# Side-chain recognition between a minibinder and THEM6

The target was protein THEM6 from Clupeocephala.

Target sequence: MCHMNNARYLRECDFARFSLYTRNGVFKAVRALRASMVVAATTIRYRRALCIGEGYELRSRIVTWDDKAFYLEQRFVSKKDGLVCAVMYCKQSVIRCSPDQIMQHLCKRKVQCPEFPEDLQHWVNFISASSQALRAESGLEDKNK

Starting minibinder: SPGLKERIMSKLRELIKLMMTSDEERDAKIRARAEELKRLLREAEKRGSMSEKEERMVREMIRDAEEILQ

All structures and effects on binding described here were computed, not measured.

## 1. T21M

T21M was predicted to diminish binding sharply, so the starting design remained the template. The binder's loop threonine had grazed target A35 and S36, and methionine added only a glancing contact with R31. These light contacts did not explain so large a loss.

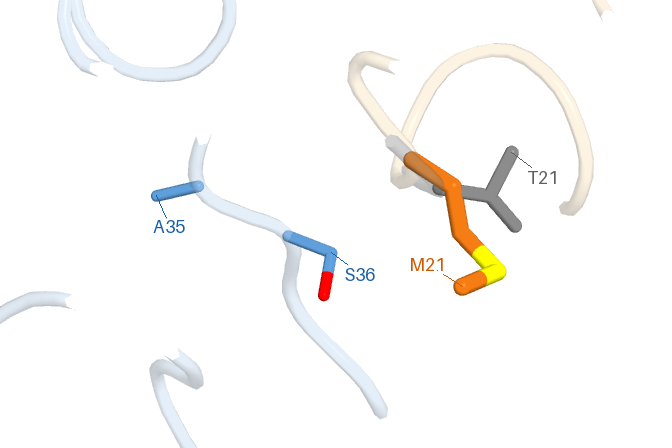
T21M near target A35 and S36, with the old side chain gray, the new one orange and target residues blue. Throughout, dashed lines are the polar contacts of just the one model drawn; the text follows the consensus of the predictions, so the two can differ.

## 2. R13Q+M20G

Predicted affinity increased with R13Q+M20G, which became the template. In helix 1, glutamine still lay against target R11 and F15, replacing a salt bridge to D14 with a hydrogen bond. In the loop, glycine gave up methionine's packing against target Y21, F27, M37 and Q92 but kept the backbone hydrogen bond to M37. Its flexibility may have eased that pairing, although neither edit was tested alone.

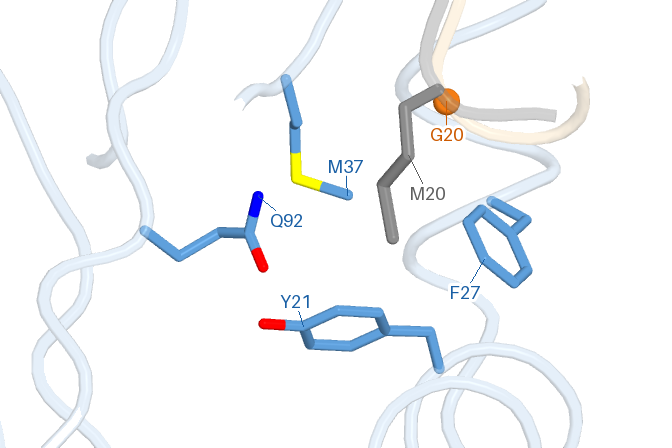
M20G with target Y21, F27, M37 and Q92.

## 3. Q13M+D27P

Q13M+D27P was computed to be highly unfavorable, and the variant could not be placed reliably on the target. Methionine could not reproduce glutamine's hydrogen bond to target D14. Proline removed the charge that had paired with target R31 and may also have distorted helix 2.

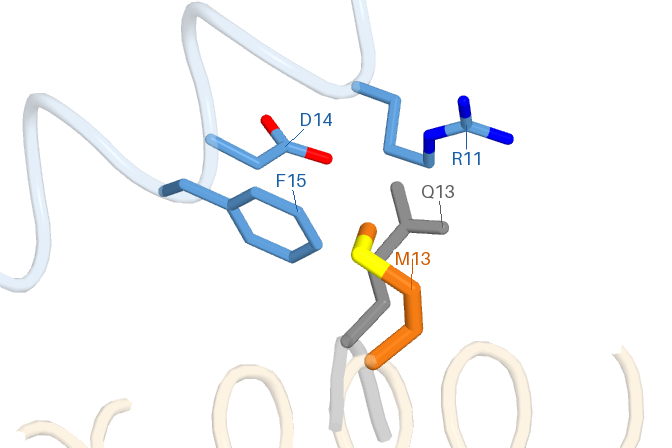
Q13M with target R11, D14 and F15.

## 4. E14R+I16V

E14R+I16V was predicted to boost binding, and both helix 1 edits were carried forward. Binder position 14 had no persistent target contact with either charge, while valine, like isoleucine, rested against target F15 and F18. A smaller side chain or altered electrostatics may have helped, but the contacts did not reveal the cause.

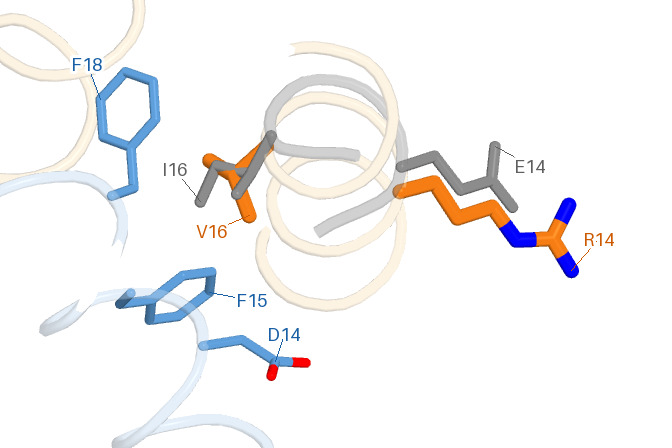
E14R and I16V with target D14, F15 and F18.

## 5. D64M

With D64M, predicted affinity decreased. Both aspartate and methionine packed from helix 3 against target F18 and T22. Greater hydrophobicity brought no new partner, suggesting that aspartate's short reach or charge suited this site.

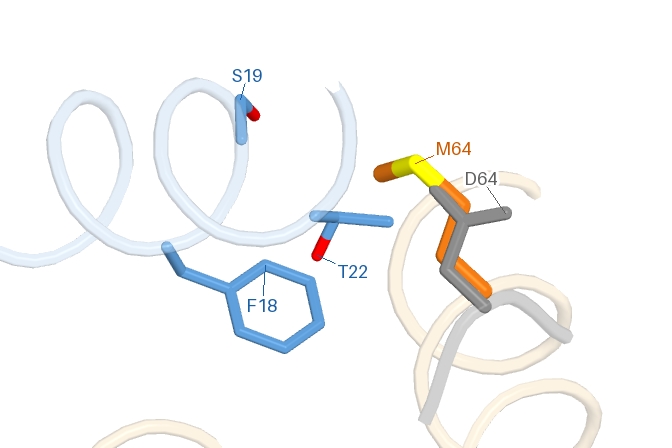
D64M with target F18, S19 and T22.

## 6. M19A+S22V

M19A+S22V was computed to be unfavorable. Alanine in helix 1 still met target F18 and F27, though with less surface to offer. In the loop, valine leaned on target R31 and R34, whereas serine had brushed S36 and R96. Binder M57 and I68 lost contact with target F15 and T22, respectively, suggesting a shift of helix 3.

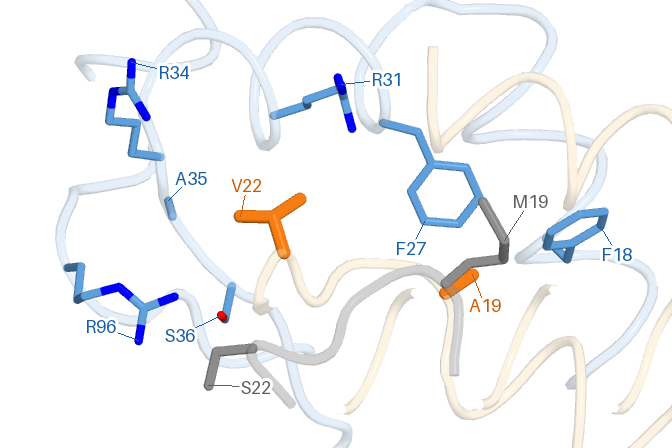
M19A and S22V with target F18, F27, R31 and R34.

## 7. T21M+M61F

Predicted affinity decreased steeply with T21M+M61F. Phenylalanine in helix 3 retained contact with target F15 and F18, and the loop methionine only skimmed the target. Amid other rearrangements, binder M9 lost target R11 and binder M57 lost F15. Because T21M alone had been costly, the phenylalanine could not be singled out.

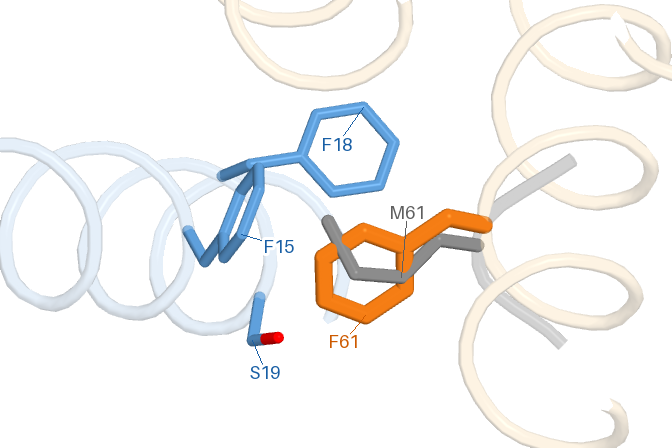
M61F with target F15, F18 and S19.

## 8. V16Y

V16Y was predicted to diminish binding greatly, and no dependable pose emerged. Valine had sat against target F15 and F18, where tyrosine's ring probably needed more room than helix 1 could provide.

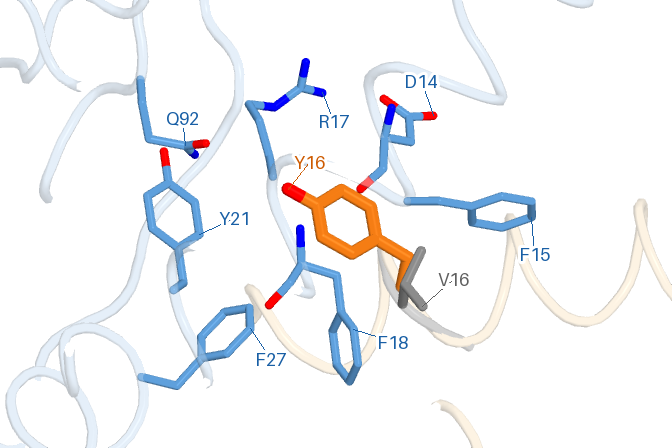
V16Y laid onto the template's pose, with target D14, F15, F18 and neighbors.

## 9. S10N

S10N left predicted affinity essentially unchanged and was not retained. Serine and asparagine each made only marginal contact with target R11, consistent with a peripheral helix 1 position that accepted either small polar residue.

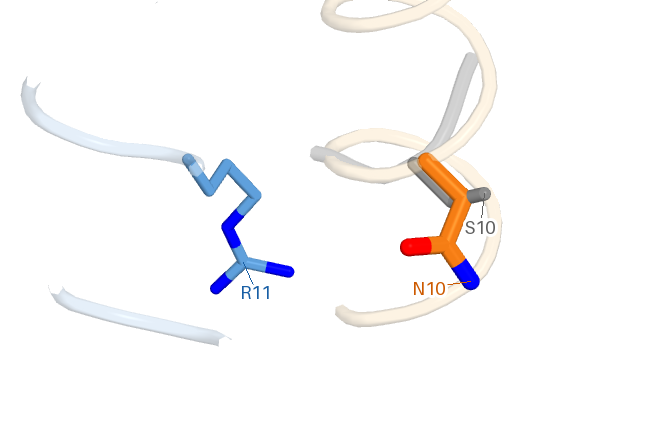
S10N with target R11.

## 10. G20I

G20I was computed to be strongly unfavorable. Isoleucine gained packing against target Y21 and F27, but the loop's backbone hydrogen bond moved from target M37 to V38. Binder K17 lost its salt bridge to target D14, and helix 3 lost contacts with target F15 and T22. The branched side chain apparently changed the loop's register at a cost to the wider interface.

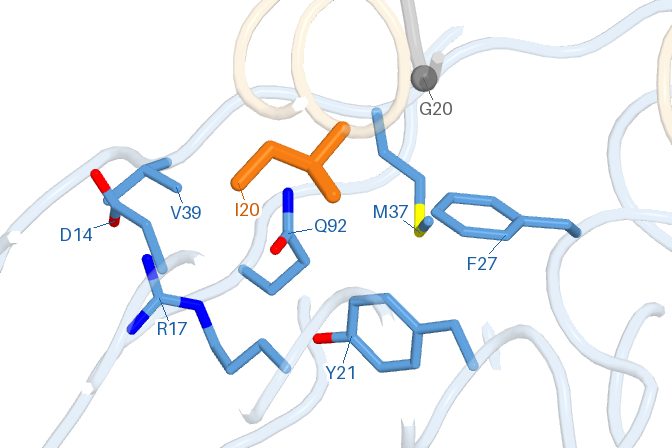
G20I with target Y21, F27, M37 and neighbors.

## 11. Q13R+I68L

Q13R+I68L brought a large decrease in predicted affinity and left the binder's placement uncertain. In helix 3, isoleucine had packed against target T22 and F27, with a backbone hydrogen bond to R31. Since the starting design had accommodated arginine at position 13, leucine's different shape was a plausible but unproven cause.

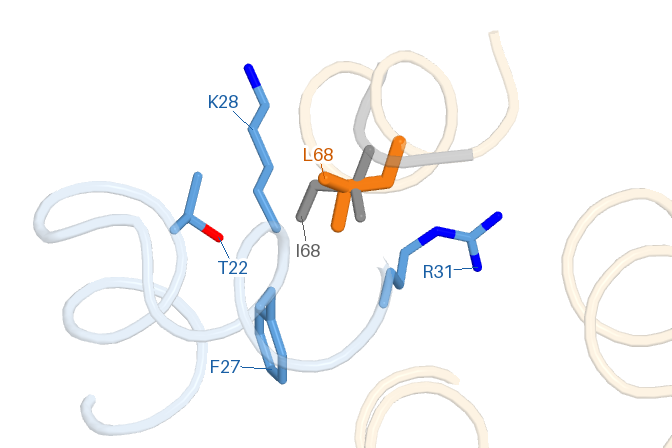
I68L laid onto the template's pose, with target T22, F27, K28 and R31.

## 12. R26S

R26S was predicted to boost binding and entered the template. The helix 2 arginine had stood close to target R31, another positive charge. Serine made no lasting contact itself, but binder S22 now packed against R31 and hydrogen-bonded to the backbone of target A35. Relieving the repulsion probably allowed the loop to settle.

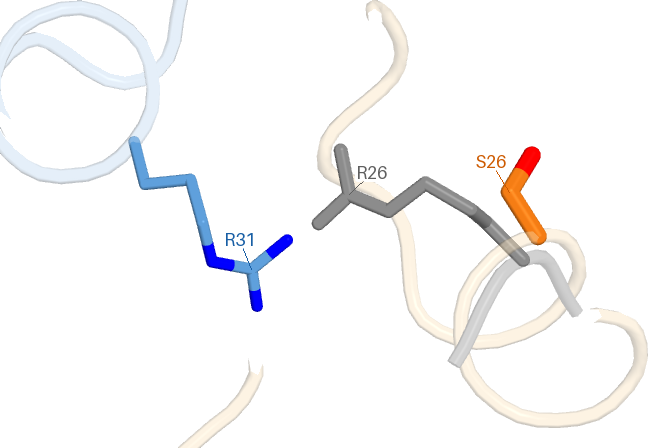
R26S with target R31.

## 13. M19W+G20Y

M19W+G20Y was computed to be unfavorable. Tryptophan kept target F18 and F27 and reached R31, while tyrosine spread across Y21, F27, M37, V39 and Q92. However, the backbone bond to target M37 disappeared, as did binder S22's contacts with R31 and A35. Added packing seemingly failed to compensate for the loop's lost hydrogen bonds.

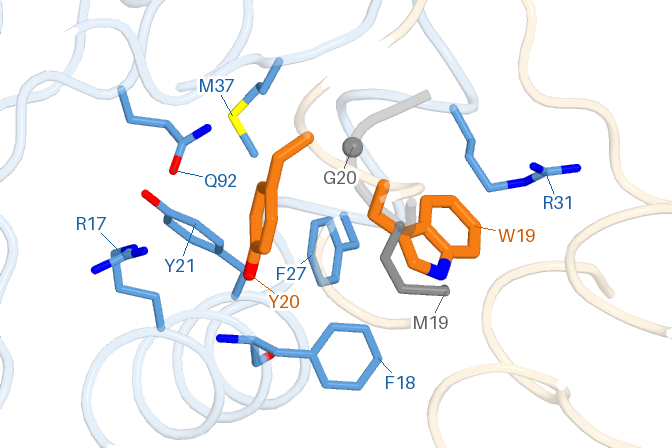
M19W and G20Y with target F18, Y21, F27, R31 and M37.

## 14. M19W+S22Q

Predicted affinity decreased with M19W+S22Q. Tryptophan again reached target R31, and glutamine touched it too but lacked serine's bond to the A35 backbone. Binder A65 lost target F18 in both M19W variants, hinting that the bulky ring displaced helix 3.

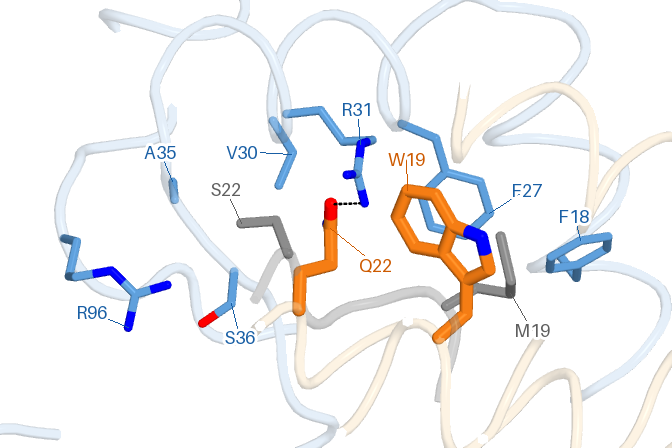
M19W and S22Q with target F18, F27, R31 and A35.

## 15. E6K+L69F

E6K+L69F was predicted to diminish binding markedly. The charge reversal in helix 1 abolished a salt bridge to target R11. In helix 3, phenylalanine pressed against target R31, while neighboring binder I68 lost its backbone bond to R31 and its packing against target T22. Either disruption could have contributed.

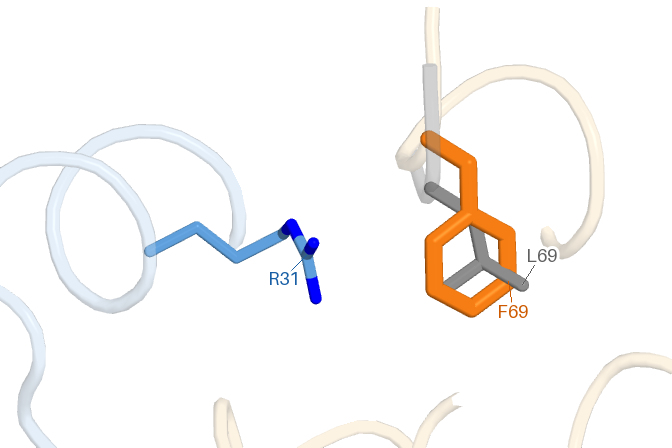
L69F with target R31.

## 16. M9Q+D64N

The M9Q+D64N variant was computed to be unfavorable. Glutamine in helix 1 preserved methionine's packing against target R11 and added a hydrogen bond, and asparagine kept target F18 and T22. The contacts offered no explanation, although both replacements of binder D64 had removed a negative charge.

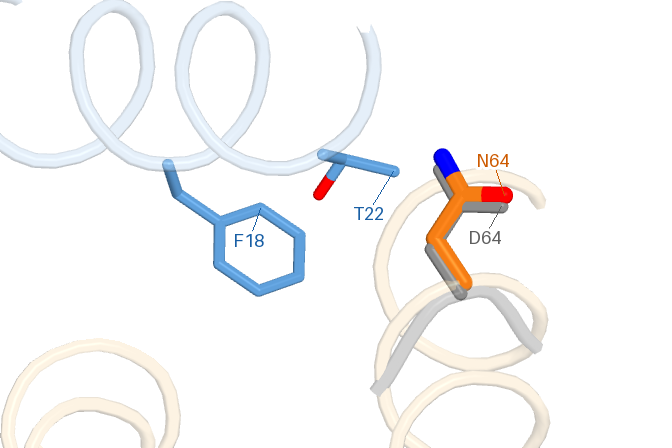
D64N with target F18 and T22.

## 17. Q13E+L69W

With Q13E+L69W, predicted affinity decreased substantially. Glutamate stayed against target R11 and F15 but set a negative charge beside D14, where glutamine had formed a hydrogen bond. Binder W69 gained a backbone bond to target R31, so repulsion from D14 seemed the likelier cause.

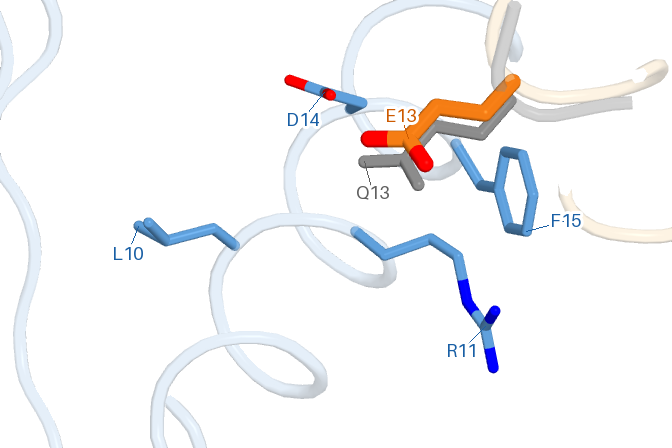
Q13E with target L10, R11, D14 and F15.

## 18. S22D+L69W

S22D+L69W was computed to be very unfavorable. Aspartate formed a salt bridge with target R34 but abandoned serine's contacts with R31 and the A35 backbone. Tryptophan, like leucine, scarcely reached R31. The new ion pair may have been a poor exchange, though L69W could have shared the blame.

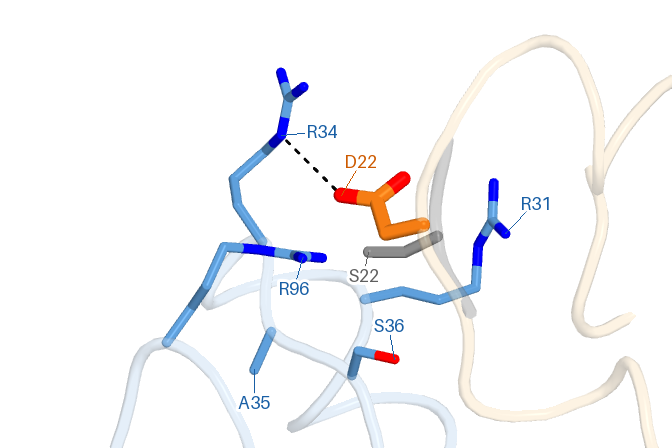
S22D with target R31, R34, A35, S36 and R96.

## 19. Q13L+V16Q

Q13L+V16Q was predicted to diminish binding severely. Leucine covered target D14 without hydrogen-bonding to it. The new glutamine bonded to D14's backbone and kept target F18 but lost F15. Helix 1 gained packing elsewhere, while helix 3 lost contacts with target F18 and T22. Swapping the polar and nonpolar positions probably mismatched both with their surroundings.

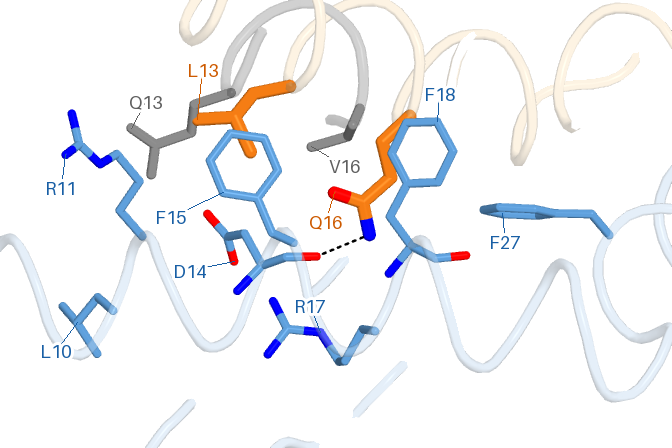
Q13L and V16Q with target R11, D14, F15 and F18.

## What THEM6 wants from a binder

The best design was variant 12, carrying R13Q+E14R+I16V+M20G+R26S. Its interface was modelled with confidence, and its predicted affinity far exceeded that of the start.

Final sequence: SPGLKERIMSKLQRLVKLMGTSDEESDAKIRARAEELKRLLREAEKRGSMSEKEERMVREMIRDAEEILQ

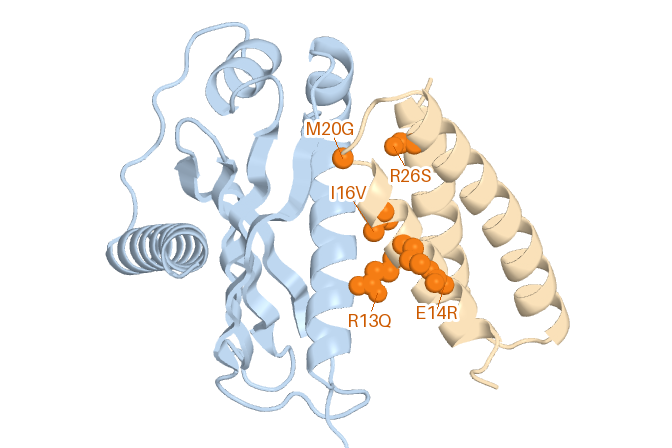
The final complex, with the target pale blue, the binder pale orange and side chains differing from the start as orange spheres.

The predictions favored a nonaromatic hydrophobic face, formed by binder L12, V16, M19, M61, A65 and I68, over target F15, F18 and F27, with aspartate retained at binder position 64. Complementary polar groups surrounded it: binder E6 paired with target R11, binder Q13 and K17 with target D14, and binder D27 with target R31. In the binder's loop, the small residues G20 and S22 were preferred, hydrogen-bonding to the backbones of target M37 and A35.

The predictions argued against like charges beside target R31 and probably D14, tyrosine at binder position 16, methionine at 21 and bulk at 20. Extra contacts were generally a poor bargain when they displaced the loop's hydrogen bonds or the packing of helix 3.